The target is an SH3 domain-containing protein from Pseudonocardiaceae, and the sequence used here may represent a single domain of it.

Target sequence: MGTRLRKFGAGLAAFMLATTGASIFTASPAVAAVPCGPSAPDKDTRIAQTVNKDPRFPLGVQMRTGPGLNCDPIVRVPWEAWVDLNCFRRGDSVNGVTTWSAVRFAQHFGWISDYHLSGQGSNFNCG

The starting design was a helical minibinder of 63 residues.

Starting sequence: MPKFAKTSKQRRLYRAQLEQIRRALRKAGNGSARREFREIVRTSKSFDEFQERYQELMQELMQ

Computed backbone of the complex, before any changes:
Amino acid sequence: MGTRLRKFGAGLAAFMLATTGASIFTASPAVAAVPCGPSAPDKDTRIAQTVNKDPRFPLGVQMRTGPGLNCDPIVRVPWEAWVDLNCFRRGDSVNGVTTWSAVRFAQHFGWISDYHLSGQGSNFNCG
Amino acid sequence: MPKFAKTSKQRRLYRAQLEQIRRALRKAGNGSARREFREIVRTSKSFDEFQERYQELMQELMQ
């Protein structure tokens, strides 16, 4: 019984790599899911401008149905457009910024990452 | 102040947008766009109607 068996004796751990725990992997579906359509009471009296920090998107910033990249797009808000701030929520990170403001833009209402809002968006947590 | 700007937030937004379009019109030297903006202010019946027409005009000016 040479050292070869001992090298492969770690093989017990090797077939443990059949940790095709793919089944359990599928079980973390909602962990990253930020709620879409959360409430956003009008707590903030301020307005903000969209700020172009991303030259890849010349048309503007994506407004979404919630504070996450998983939330459906609503409309692209032109850069430098003025928006009416309601409140902020935490959500997906955009270039290190994890807060999003609920805003009104024209007839649309939705969420924009604070990374793209002047003054870092709303100062009031939606709650 | 136009009658369609009824809340303090609407009036604040209108003032910011007025400043914004005045800057754009000065840069463009566009007399017809200036007249169109005055017409939009005069004839819009609600803040939402004004916002929609304002954004259309701004989009044309920024092209």
């Amino acid at each position: 019984m040479g050292t070869r068996l001992r090298k492969f004796g770690a093989g017990l751990a090797a077939f443990m790599l059949a940790t095709t725990g793919a089944s359990i992997f599928t079980a973390s579906p909602a962990v990253a899911a930020v709620p879409c359509g959360p409430s956003a009471p009008d707590k903030d009296t301020r307005i903000a401008q969209t700020v172009n920090k991303d030259p890849r998107f010349p048309l503007g910033v994506q407004m979404r149905t919630g504070p996450g990249l998983n939330c459906d797009p609503i409309v692209r808000v032109p850069w430098e457009a003025w928006v009416d701030l309601n409140c902020f929520r935490r959500g997906d990170s955009v270039n290190g910024v994890t807060t999003w403001s609920a805003v009104r833009f024209a007839q649309h209402f939705g969420w924009i990452s604070d990374y793209h809002l002047s003054g870092q968006g709303s100062n009031f947590n939606c709650g | 102040m136009p009658k369609f700007a009824k809340t303090s937030k609407q009036r604040r937004l209108y003032r910011a947008q007025l400043e914004q379009i005045r800057r754009a019109l000065r840069k463009a030297g566009n007399g017809s766009a200036r007249r169109e903006f005055r017409e939009i202010v005069r004839t819009s019946k609600s803040f939402d109607e004004f916002q929609e027409r304002y954004q259309e005009l701004m989009q044309e000016l920024m092209q």

The site lay across target strands bearing I47, W82, D84 and F105, together with neighboring loops. Helix 1 of the binder met the region around target D42, I47, W82 and D84, while helix 3 rested against target F105 and A106. All structures and binding outcomes described here were computed, and none was measured. Each trial edited the template, meaning the best design so far, and was compared with it.

## Trial 1: A16W/Q55V

A16W/Q55V was predicted to bind much more weakly than the starting design. Binder A16, in helix 1, had packed against target W82, and binder Q55, in helix 3, against target F105. The variant had no reliable pose. Tryptophan may have been too bulky, or the β-branched valine poorly suited to its helix, but the two effects could not be separated.

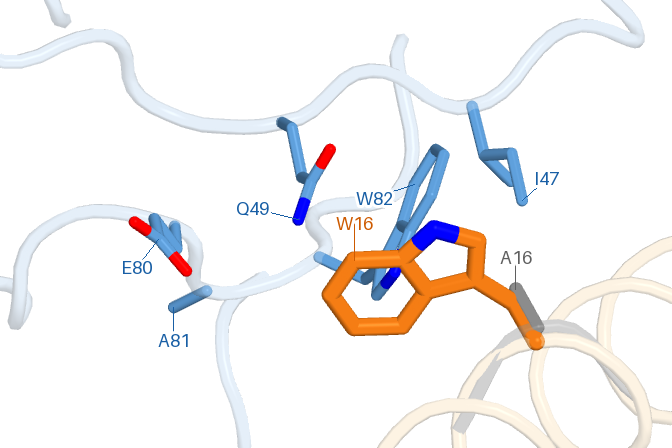
A16W overlaid on the template's pose near target I47 and W82, with the old side chain gray, the new one orange and target residues blue. In every panel, a dashed line is a polar contact in that particular model; the discussion ignores those that don't recur across predictions.

## Trial 2: A16P

A16P gave a far poorer predicted binder, with no dependable placement on the target. Proline lacks a backbone amide hydrogen and probably distorted helix 1 where alanine had touched target W82.

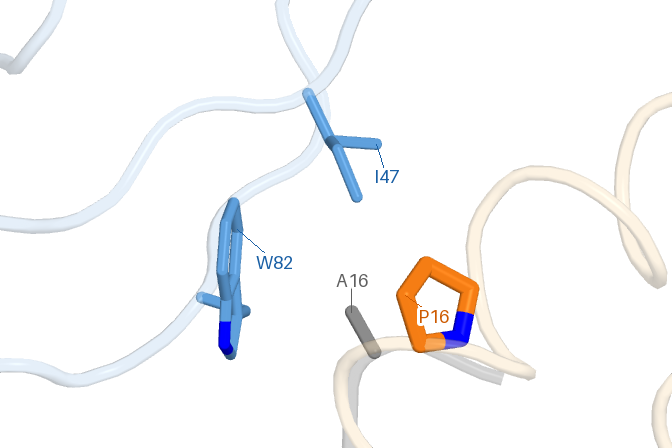
A16P overlaid on the template's pose beside target I47 and W82.

## Trial 3: R12M/Q17E/Q20Y

R12M/Q17E/Q20Y was also predicted to bind far more weakly. In helix 1, R12 and Q20 had hydrogen-bonded to the backbone of target T45 and E80, respectively, and Q17 had packed against target W82. No clear pose emerged, and no single edit could be blamed.

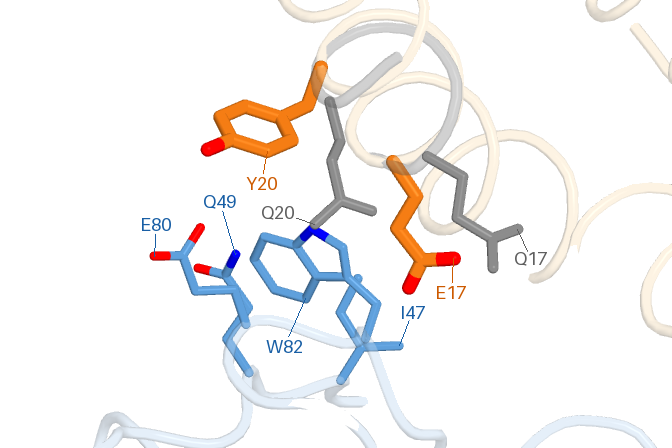
Q20Y and Q17E overlaid on the template's pose near target E80 and W82.

## Trial 4: R12V/L13M

R12V/L13M was predicted to bind more tightly and became the template. Valine kept the packing against target I47 but gave up arginine's hydrogen bond to target T45. Methionine retained leucine's contacts with target I47 and W82 and also reached V83 and D84. Its longer, flexible chain plausibly fitted the strand better, although neither edit was tested alone.

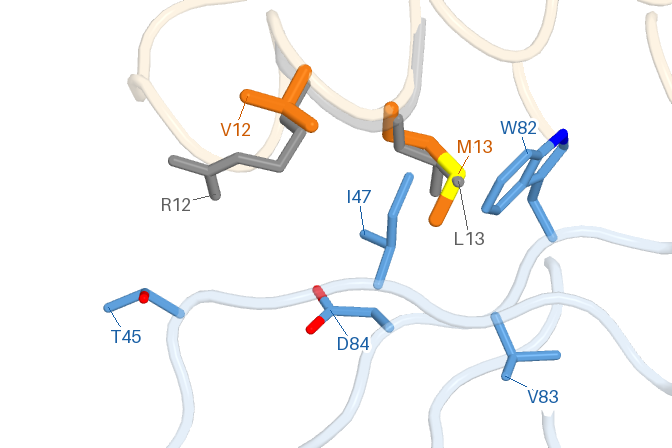
L13M and R12V with target T45, I47, W82, V83 and D84.

## Trial 5: K9L/E52R

K9L/E52R yielded a much poorer predicted binder. K9, in helix 1, had formed salt bridges with target D42 and D84 and hydrogen bonds to the backbone of target D44 and L85, none of which a leucine side chain can make. E52, in helix 3, had hydrogen-bonded to target Q107. Either change could have left the pose unresolved, though lysine had more interactions to lose.

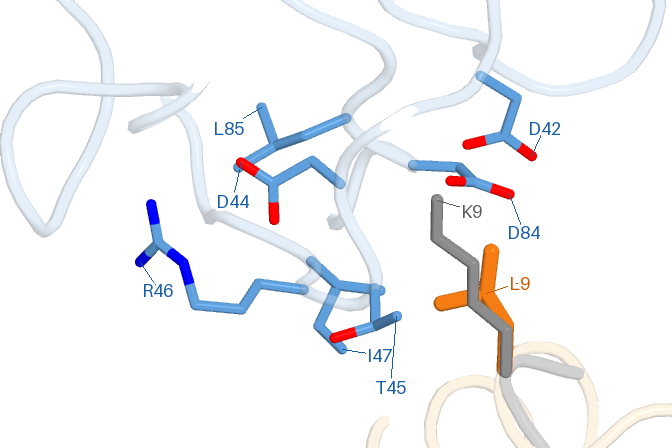
K9L overlaid on the template's pose among target D42, D44, D84 and L85.

## Trial 6: Q17F/S32A/T43S

Q17F/S32A/T43S was predicted to bind much more weakly, and its pose was uncertain. Binder Q17 had only grazed target W82, while S32 and T43, in helix 2, had made no persistent contact. These sparse contacts did not explain the loss.

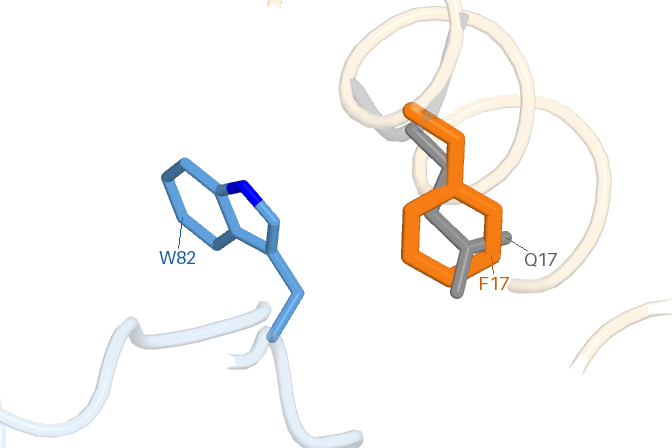
Q17F beside target W82.

## Trial 7: A16N

A16N produced a far poorer predicted binder that could not be placed reliably. Asparagine favors helices less than alanine does, and its polar amide was probably a poor partner for the indole ring of target W82.

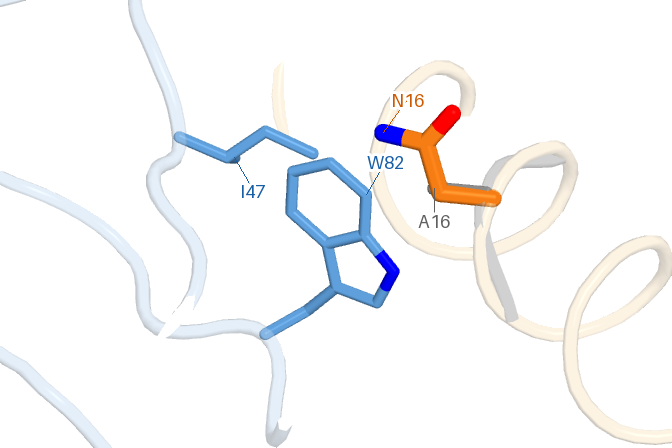
A16N overlaid on the template's pose next to target I47 and W82.

## Trial 8: K9M/Q55L

K9M/Q55L was predicted to bind far more weakly, again without a trustworthy pose. Methionine approaches lysine in length but lacks the charge that had paired with target D42 and D84. This was a likely cause, although replacing binder Q55 beside target F105 may have contributed.

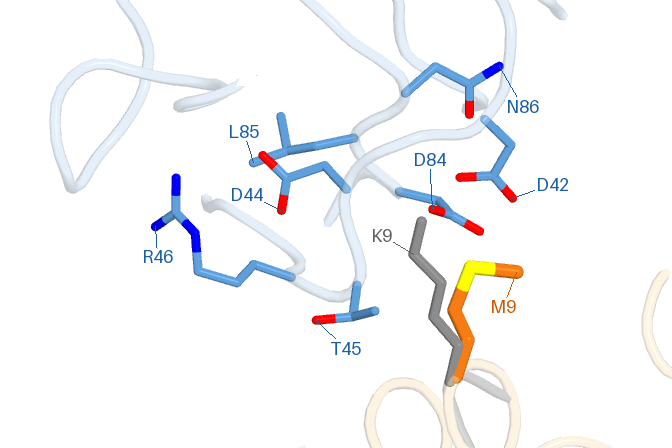
K9M overlaid on the template's pose near target D42 and D84.

## Trial 9: Q55Y

Q55Y gave a better predicted binder and was carried forward. Glutamine had packed only against target F105. Tyrosine kept that contact, added target A81 and hydrogen-bonded to the backbone of target W82, while binder D48 gained packing against target A106. The gain probably came from combining a broad ring with a hydroxyl able to reach the strand backbone.

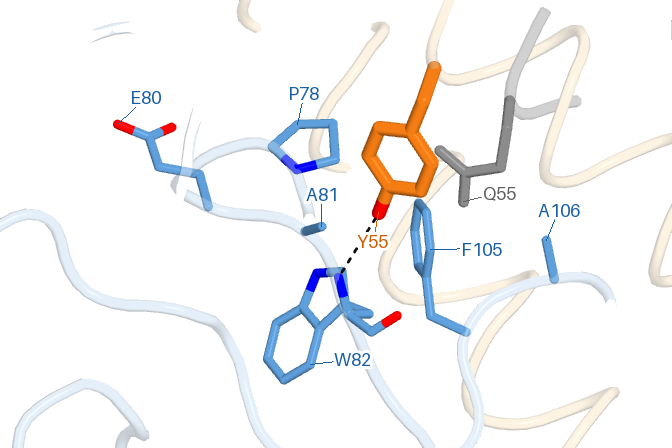
Q55Y with target A81, W82 and F105.

## Trial 10: Q20L

Q20L was predicted to bind much more weakly. Leucine lost glutamine's hydrogen bond to the backbone of target E80 and merely brushed target Q49 and E80. This single edit suggested that the polar bond mattered and that nonpolar contact here was no substitute.

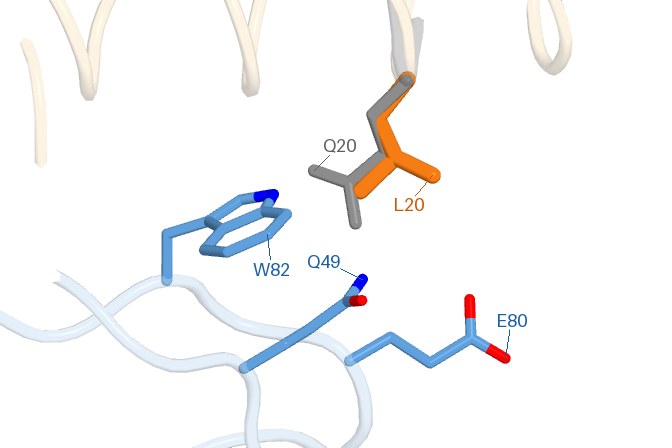
Q20L near target Q49, E80 and W82.

## Trial 11: A16L/E52I

A16L/E52I was predicted to bind more tightly and became the template. Leucine touched target I47 as well as W82, and isoleucine traded glutamate's hydrogen bond to target Q107 for packing against A106. Binder K9 and Y55 gained contacts with target I47 and P78, respectively, while binder V12 and Q17 lost their packing. Leucine, being nonpolar, moderate in size and helix-forming, may have suited position 16 where the earlier replacements had not, but its contribution was not isolated.

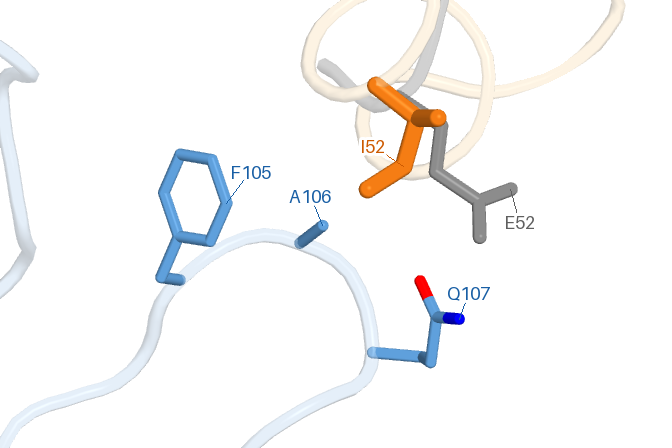
E52I beside target F105, A106 and Q107.

## Trial 12: Q20Y

Q20Y gave a poorer predicted binder. Tyrosine made only glancing contact with target Q49 and W82, and binder L16 lost its packing against target I47. As with leucine, the hydrogen bond to target E80 disappeared, suggesting that a hydroxyl on a rigid ring could not stand in for glutamine's amide.

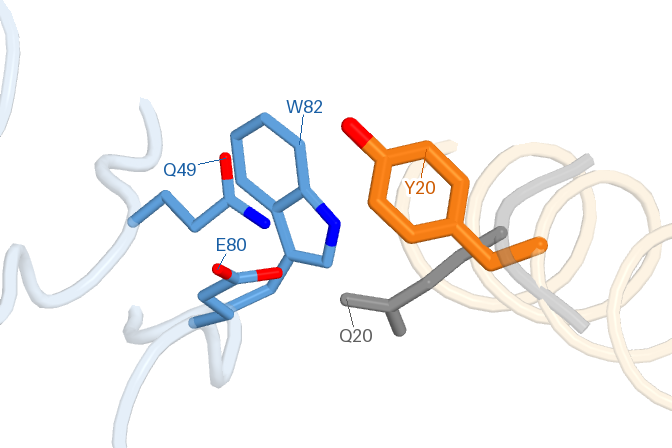
Q20Y near target Q49, E80 and W82.

## Trial 13: Y55F/Q59M

Y55F/Q59M was predicted to bind more weakly. Phenylalanine still packed against target A81 and F105 but lost target P78 and the bond to the W82 backbone. Methionine, further along helix 3, kept glutamine's packing against target P78 but not its bond to the backbone of target L59. Binder Q17 regained target W82, and binder L16 lost target I47. Each edit removed a hydrogen bond, so either could have been responsible.

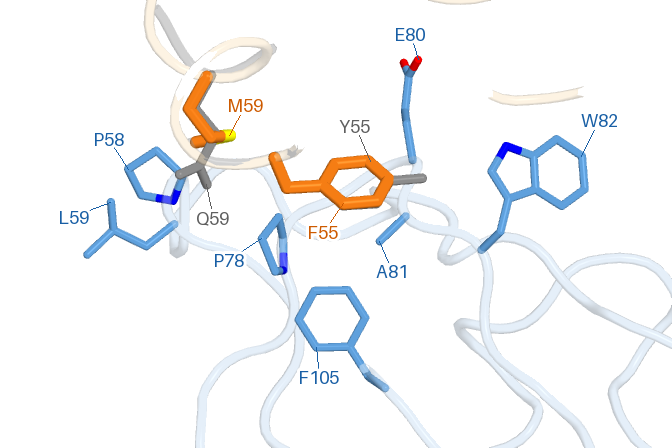
Y55F and Q59M with target L59, P78, A81, W82 and F105.

## Trial 14: M13I/D48F

M13I/D48F was a much poorer predicted binder. Isoleucine touched only target I47, giving up methionine's contacts with W82, V83 and D84. In helix 3, phenylalanine kept aspartate's contacts with target A106 and Q107 and added R104. Binder V12 replaced L16 against target I47. The shorter reach at position 13 was a plausible cause, though D48F could not be excluded.

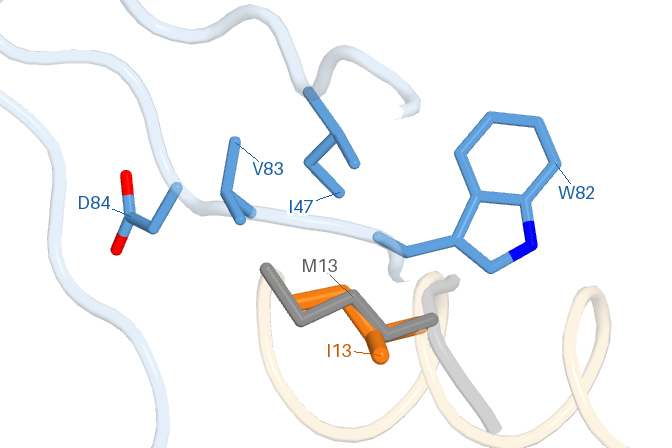
M13I with target I47, W82, V83 and D84.

## Trial 15: K9G/I52R

K9G/I52R was predicted to bind far more weakly, and no convincing pose was found. Glycine removed the side chain that had paired with target D42 and D84 and could also have loosened helix 1. Arginine, meanwhile, put a charge where isoleucine had packed against target A106.

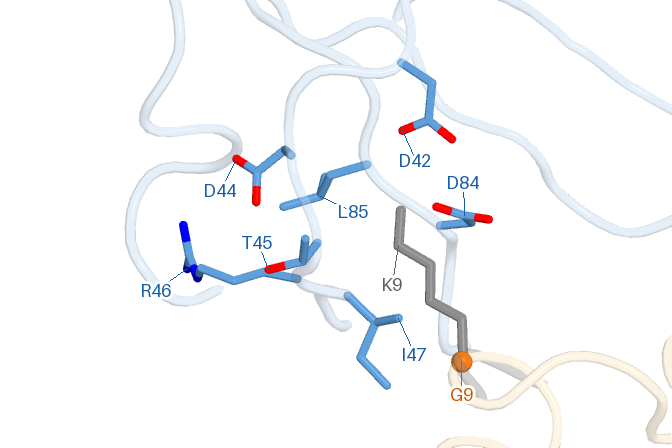
K9G overlaid on the template's pose among target D42, D44, D84 and L85.

## Trial 16: V12Q/I52G/M62R

V12Q/I52G/M62R was predicted to bind more tightly and became the template. Binder M62, at the end of helix 3, had scarcely touched target W79, whereas arginine hydrogen-bonded to its backbone and formed a salt bridge with target E80. Glutamine packed against target I47 more fully than valine had, and glycine gave up most of the contact with target A106. Binder Q51 gained a bond to the backbone of target W82, while binder M13 and Y55 lost target D84 and P78, respectively. The new polar interactions probably outweighed the lost packing, but no edit could be credited alone.

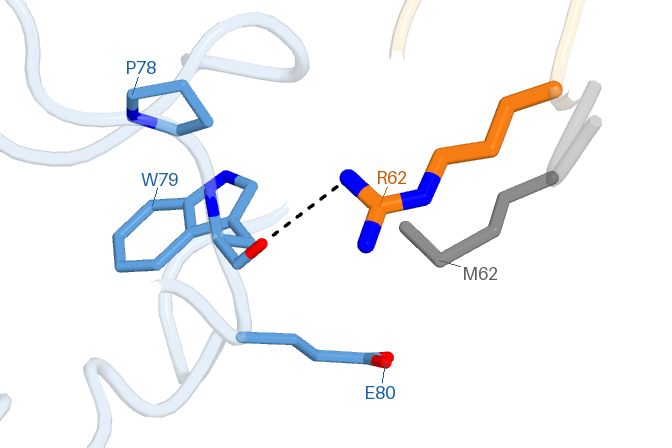
M62R with target P78, W79 and E80.

## Trial 17: K9R/M13Y

K9R/M13Y gave a far poorer predicted binder with no reliable pose. Arginine preserved the charge, but its broad guanidinium group may not have fitted between target D42 and D84 as lysine had. Alternatively, tyrosine may have crowded target I47, W82 and V83, where methionine had packed.

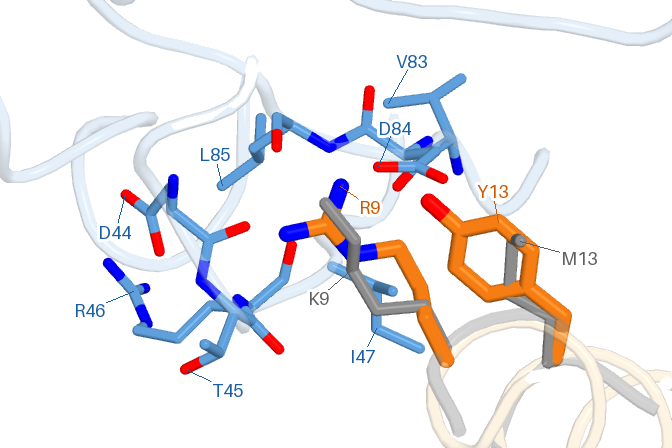
K9R and M13Y overlaid on the template's pose near target I47, V83, D84 and L85.

## The final design

The best design came from trial 16 and differed from the start by R12Q/L13M/A16L/E52G/Q55Y/M62R. It was predicted to bind much more tightly than the starting design, and its interface was modelled with confidence.

Final sequence: MPKFAKTSKQRQMYRLQLEQIRRALRKAGNGSARREFREIVRTSKSFDEFQGRYYELMQELRQ

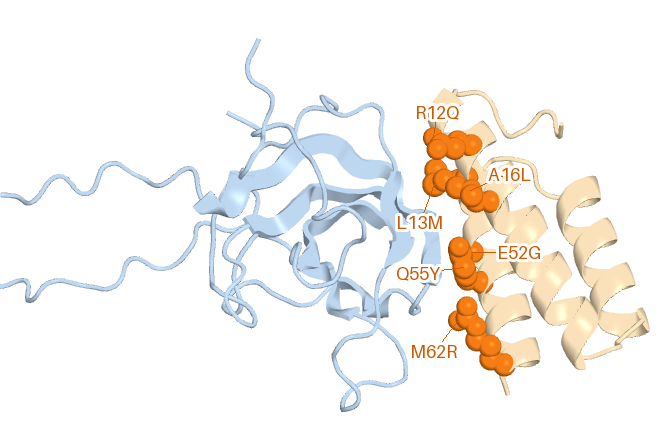
The final complex, with the target pale blue, the binder pale orange and side chains that differ from the start shown as orange spheres.

## What the target wants from a binder

The predictions favored nonpolar packing around target I47 and W82, flanked by charge pairs and hydrogen bonds to the target backbone. On helix 1, they favored lysine at position 9 for target D42 and D84, flexible methionine at 13, leucine at 16, and glutamine at 20 for the backbone of target E80. On helix 3, they favored tyrosine at 55 against target F105 and the W82 backbone, supported by D48 and Q51 near target A106, and arginine at 62 beside target E80. Binder positions 12 and 52 accepted quite different side chains.

The clearest edits to avoid were proline or asparagine at 16 and leucine or tyrosine at 20, each of which weakened predicted binding on its own. Every variant that replaced K9 or M13, or removed Y55, was also a poorer predicted binder, although other edits always accompanied those changes.